Scientist: How does a small helical binder grip a surface made mostly of methionine, leucine and proline, with charged residues scattered among them?

Colleague: That is the problem at this site on a putative steroid delta-isomerase from Microthrix. Nonpolar side chains need partners of matching shape, while charges need water or polar partners. Every structure and effect discussed here is computed, not measured.

Scientist: The target sequence is: MGTTRWTTQVWAERRPGSVSVMSADPAAILSAVESYIKFFSTNDRAGYLSLFADDAWVEDPVGSPKHQGLDAIGAFWDGSRELAPEIELRLIKVNVCGGEVAFLMEIRPMLGDQQMVMTAIDVMTFDDDARVTTLRAYFDMSEMRLADD

The starting design, an 80-residue minibinder, is: GEDEEDEEELYEYRVSFLRRIATAIAKAFYKAGASKDEVEEVLEEFLKRFAKLAGGDSDDEEVEEIMEEAIEVYDELKKE

Folding the sequences together gives this model.
């Protein structure tokens, strides 16, 4: 009967770098941004909300009250659509870094028969399933102008 | 309750934010060469949407004040 005192426990201890670091796949993050642009531009509320984690929040613009959770985010969408029923977003540039993304876009709402345009930078963080956990938007309203095209 | 006070603060923030949007609209149309009448027309459309968003109970006086403020911005830009 061998002694159990001789334990050659070669165990794969979890190392911070060797354990599955659960960050969203960069390709999934890029796809989420493209979906955000599409759902917003096509007025797809259900698609838009499906991009967010249940406990996500939106600060849009930065410095305004946060919209915490899907109900508040949906209410913010509804208010934005009431003010501008037709909004086109055009993605200009996107940088995925460290499980986060920053992207520059044009925001082109219709007002009457005129299209307005301004730019915004959005920054998003993600959970491991590439659902948006936070969204911050940066823009300067004074840059709004009539679109040339 | 306290939830009602939070809702009032959010409403006042939204109104203030919408005043800035109306000002931005007036500036944008001025820069594009629009007449004052054109600016008034688009602002009336925008402010109708705001009143609807506020549940139809928005004070007509508040809407008129926002219009007047935005038109004053147009007039000031024209003086310059």
């Amino acid at each position: 009967m061998g002694t159990t005192r001789w334990t050659t426990q070669v165990w794969a201890e979890r190392r911070p770098g060797s354990v599955s670091v659960m960050s969203a796949d960069p390709a999934a993050i890029l796809s989420a941004v493209e979906s955000y642009i599409k759902f917003f531009s096509t007025n797809d509320r259900a698609g838009y909300l499906s991009l967010f984690a249940d406990d996500a929040w939106v600060e849009d613009p930065v410095g305004s009250p946060k919209h915490q959770g899907l109900d508040a985010i949906g209410a913010f969408w509804d208010g934005s659509r009431e003010l501008a029923p037709e909004i086109e977003l055009r993605l200009i540039k996107v940088n995925v870094c460290g499980g986060e993304v920053a992207f520059l876009m044009e925001i082109r709402p219709m007002l009457g028969d005129q299209q307005m345009v301004m730019t915004a930078i959005d920054v998003m963080t993600f959970d491991d399933d590439a659902r948006v956990t936070t969204l911050r938007a940066y823009f300067d309203m004074s840059e709004m102008r009539l679109a040339d095209d | 309750g306290e939830d009602e006070e939070d809702e009032e603060e959010l409403y006042e923030y939204r109104v203030s934010f919408l005043r800035r949007i109306a000002t931005a609209i007036a500036k944008a149309f001025y820069k594009a060469g629009a007449s004052k009448d054109e600016v008034e027309e688009v602002l009336e459309e925008f402010l109708k949407r705001f009143a609807k968003l506020a549940g139809g109970d928005s004070d007509d006086e508040e809407v008129e004040e926002i219009m007047e403020e935005a038109i004053e911005v147009y007039d000031e830009l024209k003086k310059e």

How do they meet?

Colleague: The binder's first helix lays Tyr13 against the target's Ser64 and Pro65, Phe17 against Phe139 and Met141, and Phe29 against Gln114, Met116 and Leu146. Its second helix covers the target's Glu82 and Leu83.

Scientist: True or false: I21L/A24K/F46Y/F50L makes it a weaker binder.

Colleague: True, it is predicted to be far weaker. The binder's Ile21 and Ala24 originally rest on target Met141, while its Phe46 and Phe50 graze target Leu83. The variant has no reliable placement, so no single swap can be blamed. The starting design remains the incumbent.

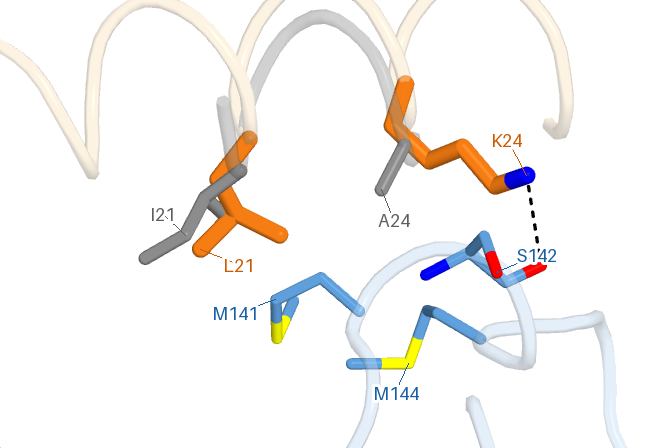
A24K and I21L are shown near target Met141, Ser142 and Met144, with old side chains gray, new ones orange and target residues blue. Only one of the repeated predictions is pictured each time, with dashes for its possible hydrogen bonds; the text follows the consensus of the predictions, so the two can differ.

Scientist: Does L10F weaken binding?

Colleague: No, predicted binding looks unaffected. On the first helix, Leu10 lies against target Pro65. Phenylalanine keeps that contact and reaches His67 too, without evident benefit, so leucine stays.

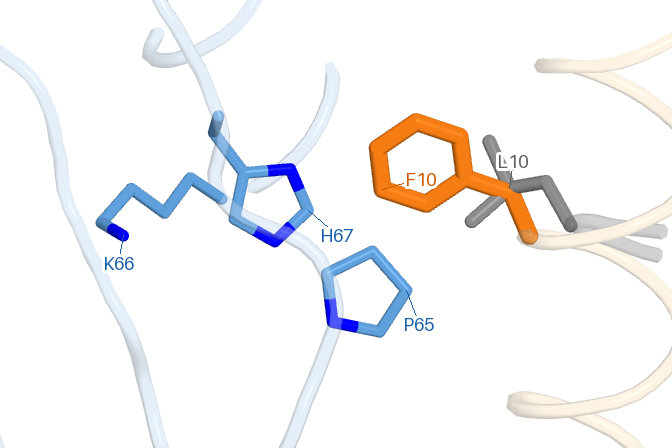
L10F is shown with target Pro65, Lys66 and His67.

Scientist: What happens if we go with S16R/T23I/I25L/A32G?

Colleague: Modelled binding gets weaker, and the variant is dropped. Binder positions 16 and 23 make no lasting contact either way. Leu25 keeps target Leu111 and adds Met144, but Gly32 largely gives up alanine's contact with target Leu146. Glycine may also loosen the helix, though its effect isn't isolated.

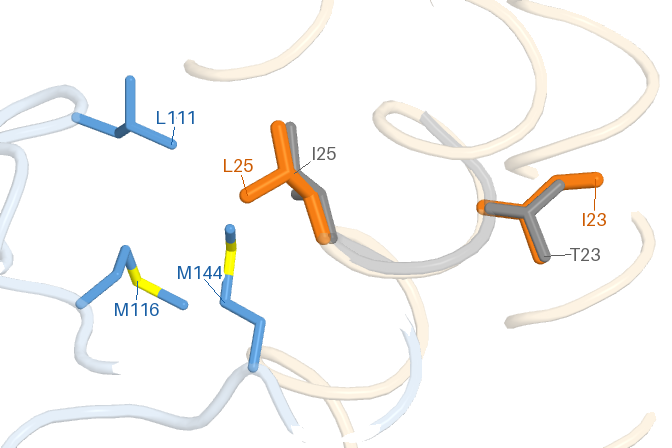
I25L and T23I are shown with target Leu111, Met116 and Met144.

Scientist: True or false: R20Y/F29W/E45Q/R49H weakens the binder's hold.

Colleague: True, the prediction is far weaker, so the incumbent stands. The binder's Arg20 and Glu45 only skim the target, but Phe29 and Arg49 are well engaged, the latter around target Leu83. Disturbing those two is a plausible cause, but the variant's position is too uncertain to read new contacts.

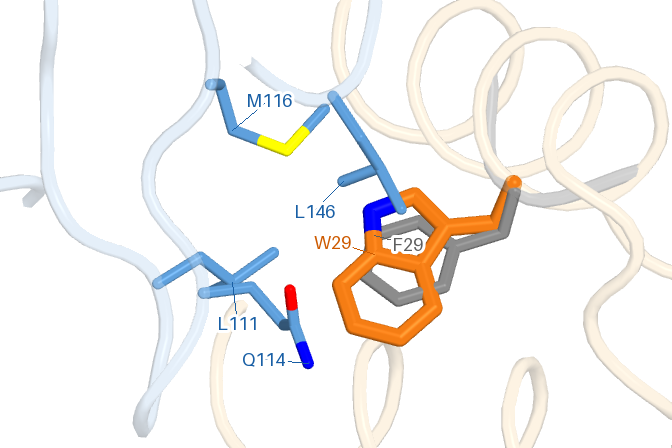
F29W, overlaid on the earlier design's pose, is shown with target Leu111, Gln114, Met116 and Leu146.

Scientist: Does F17Q weaken binding?

Colleague: Yes, it is predicted to. The binder's Phe17 nestles against target Phe139 and Met141, whereas glutamine finds no stable partner. A polar amide is probably a poor substitute for a ring beside aromatic and sulfur-containing side chains. Phenylalanine stays.

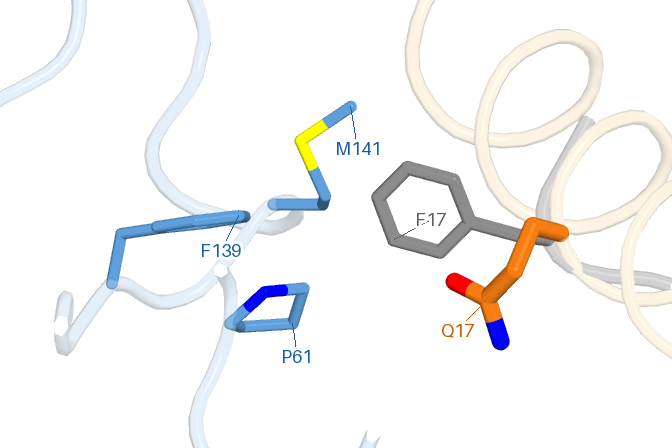
F17Q is shown with target Pro61, Phe139 and Met141.

Scientist: What happens to binding with R49A?

Colleague: It gets weaker in the prediction. From the second helix, Arg49 lies along target Leu83 and Pro85 and hydrogen-bonds to the Leu83 backbone. Alanine only brushes Glu82 and Leu83. The position seems to use arginine's reach and polar tip, and arginine is retained.

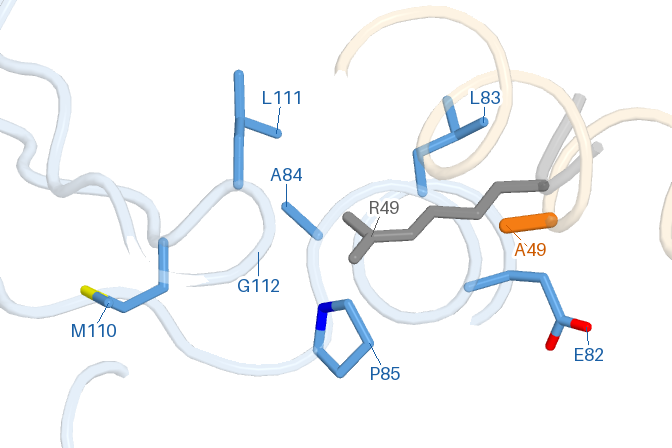
R49A is shown with target residues including Glu82, Leu83 and Pro85.

Scientist: True or false: I21V/A28V/E45D/F46V gives a weaker binder.

Colleague: True, computed binding falls, and the swaps are discarded. The shorter binder residues at 21, 45 and 46 draw back from target Met141, Gly112 and Leu111, respectively. Val28 extends alanine's contact with target Arg145 to Met116 and Leu146, and the binder's Arg20 replaces Ala24 against Met141. Either lost packing or crowding could be responsible.

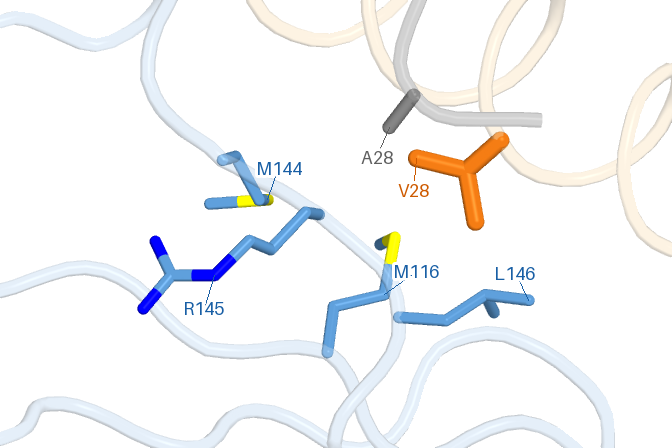
A28V is shown with target Met116, Met144, Arg145 and Leu146.

Scientist: Does Y13W weaken binding?

Colleague: No, it is predicted to strengthen it. Tryptophan keeps tyrosine's contacts with target Ser64 and Pro65 and also reaches Pro61, while the binder's Glu45 settles against target Leu111. Prolines stack well on aromatic faces, so the broader ring probably suits this loop. This variant becomes the incumbent.

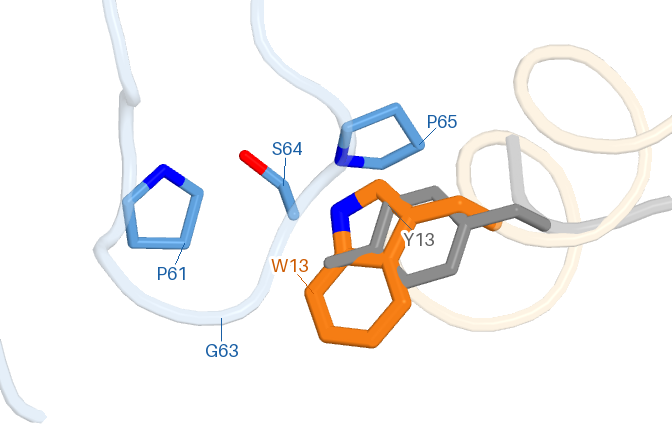
Y13W is shown with target Pro61, Gly63, Ser64 and Pro65.

Scientist: What happens if we add I21V alone?

Colleague: Nothing really; expected binding is roughly unchanged. Both side chains rest on target Met141, suggesting that this position tolerates a smaller aliphatic residue. The incumbent keeps Ile21.

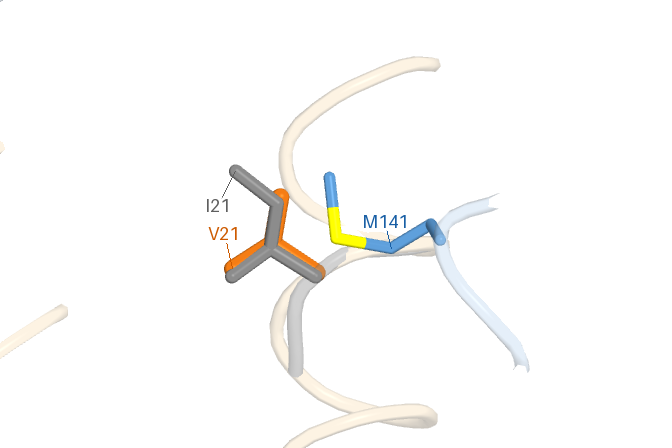
I21V is shown with target Met141.

Scientist: True or false: L10N makes the binder weaker.

Colleague: False; its predicted binding barely shifts. In the incumbent, Leu10 just grazes target Pro65 and His67. Asparagine sits against Pro65, and the binder's Glu45 leaves target Leu111. Position 10 apparently needn't be hydrophobic, but the swap isn't adopted here.

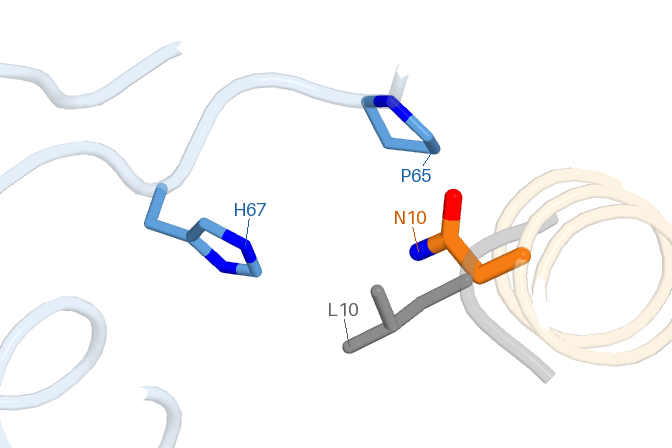
L10N is shown with target Pro65 and His67.

Scientist: Does W13F weaken binding?

Colleague: Yes, according to the prediction. Phenylalanine still meets target Pro61, Ser64 and Pro65, though the binder's Glu45 loses its packing on target Leu111 and a hydrogen bond to the Gly112 backbone. The smaller ring may cover the same loop less fully, which would fit tyrosine's result too. Trp13 stays.

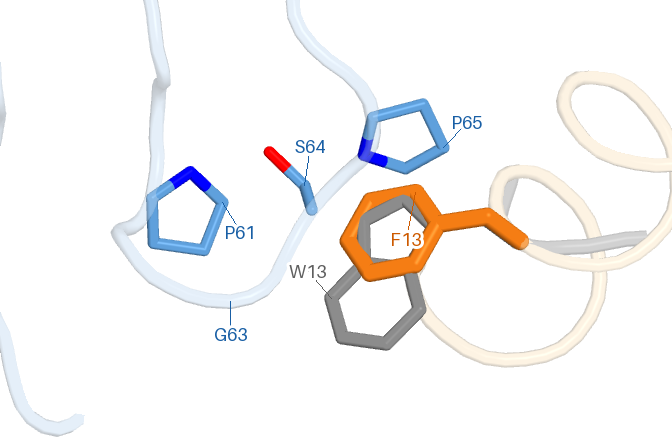
W13F is shown with target Pro61, Gly63, Ser64 and Pro65.

Scientist: What happens if we go with A28M?

Colleague: Modelled binding gets much weaker. Ala28, on the first helix, sits against target Arg145, and methionine adds Met116, Met144 and Leu146. Yet the binder's Leu18, Ala24 and Phe29 lose their contacts with target Leu83, Met141 and Met116, respectively. The long side chain probably props the helix away from its other partners. Alanine is kept.

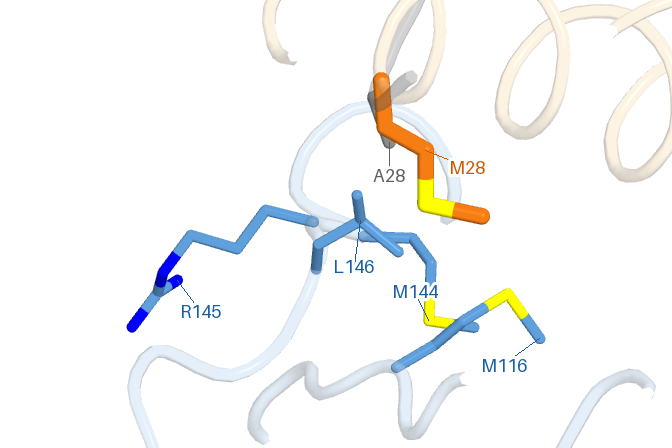
A28M is shown with target Met116, Met144, Arg145 and Leu146.

Scientist: True or false: E38K weakens the interaction.

Colleague: False, it is predicted to become stronger. On the second helix, Glu38 has no persistent target contact, whereas lysine lightly touches target Asp113. The binder's Phe46 gains target Leu111, while its Leu18 loses Leu83 and its Glu45 loses Leu111 and Gly112. Charges act at a distance, so turning repulsion from Asp113 into attraction may explain the gain. Lys38 joins Trp13 in the incumbent.

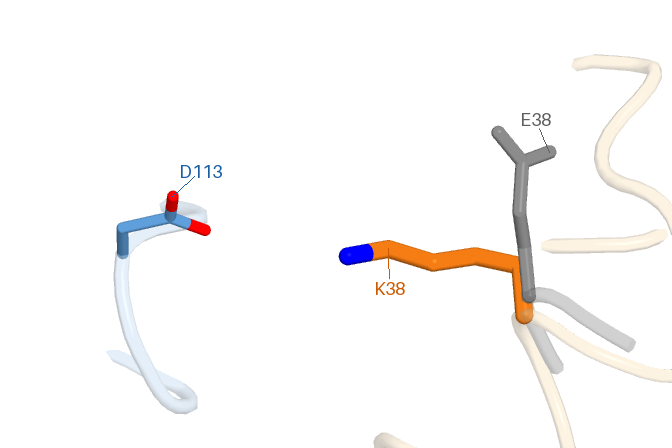
E38K is shown with target Asp113.

Scientist: Does R20I/F29R/K38I/F50L weaken binding?

Colleague: Yes, the predicted loss is large, and the incumbent stands. The swaps remove the ring against target Met116 and Leu146, the positive charge near Asp113, the ring on Leu83 and an arginine skimming Met141. No dependable bound arrangement emerges, so their separate costs are unknown.

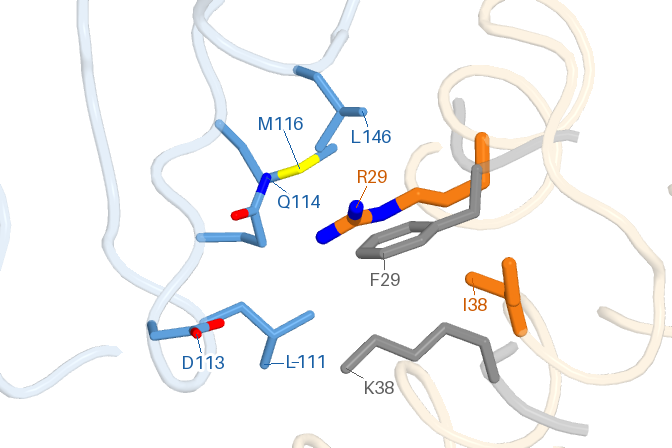
F29R and K38I are shown with target Leu111, Asp113, Gln114, Met116 and Leu146.

Scientist: What happens with F17Y/A24P/V42L/F46L?

Colleague: Computed binding gets far weaker, so none is kept. Tyr17 retains target Pro61 and Phe139 but loses Met141. Leu42 holds target Leu111 as valine does, but Leu46 gives up Leu83 and only grazes Leu111, and the binder's Leu10 leaves target Pro65. Pro24 keeps target Met141 and adds Ser142, yet proline lacks the backbone hydrogen a helix needs. Distortion is a reasonable suspect, though not an isolated one.

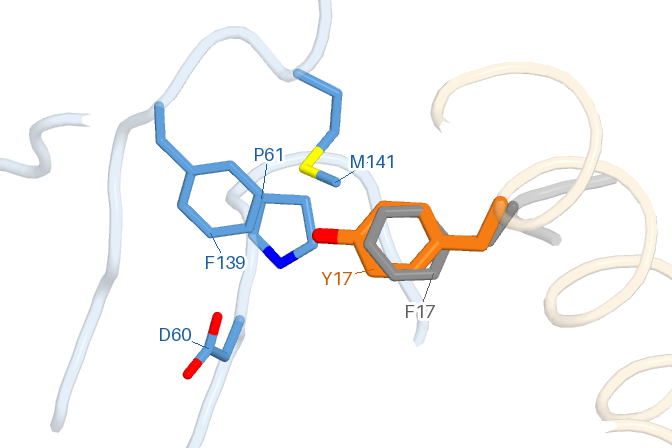
F17Y is shown with target Asp60, Pro61, Phe139 and Met141.

Scientist: True or false: L10N/L18V/I21L/L53I makes a weaker binder.

Colleague: False, it is predicted to be stronger, and it becomes the incumbent. Asn10 keeps target Pro65, and Val18 brushes target Leu83 where leucine has no steady contact. Leu21 spans target Met144 as well as Met141, while Ile53 keeps target Gly79 and trades Leu83 for Glu82. A better fit against the methionines may help, but the credit belongs to the set.

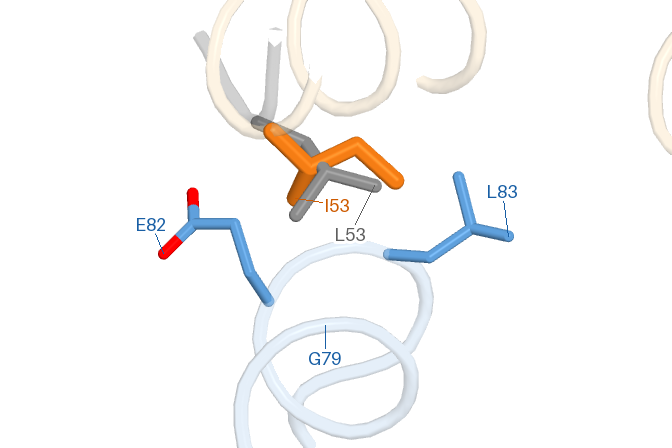
L53I is shown with target Gly79, Glu82 and Leu83.

Scientist: Which design comes out best overall?

Colleague: The one carrying L10N/Y13W/L18V/I21L/E38K/L53I, predicted to bind far better than the start, with a confidently modelled interface: GEDEEDEEENYEWRVSFVRRLATAIAKAFYKAGASKDKVEEVLEEFLKRFAKIAGGDSDDEEVEEIMEEAIEVYDELKKE

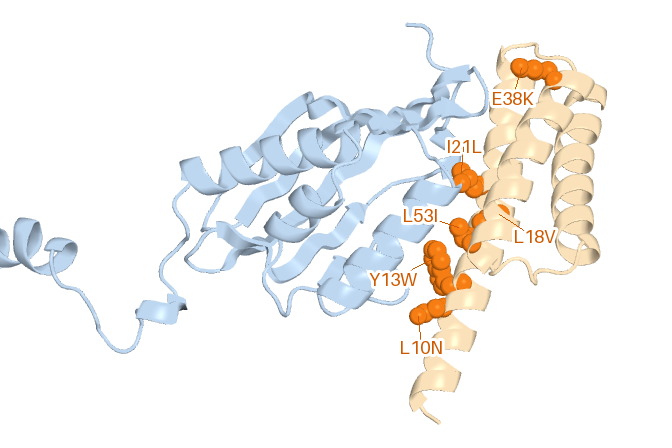
The final complex is shown with the target pale blue, the binder pale orange and side chains that differ from the start as orange spheres.

Scientist: So what does this target want from a binder?

Colleague: On the first helix, the predictions favor a broad aromatic, Trp13, against the target's proline-containing loop, and Phe17 against target Phe139 and Met141. They favor an aliphatic residue at binder position 21 and a small one at 28, while position 10 is permissive. Phe29 looks worth keeping against target Met116 and Leu146, though it never changes alone.

On the second helix, they favor a positive charge at 38 near target Asp113, and the long Arg49 across target Leu83 and Pro85. In the final model, the binder's Arg49 and Lys52 also form salt bridges with target Glu82.

They disfavor a smaller ring at binder position 13, a polar amide at 17, bulk at 28 and truncation at 49. With less certainty, because those swaps come in groups, they also argue against glycine or proline within the first helix and against replacing the binder's Phe46 or Phe50.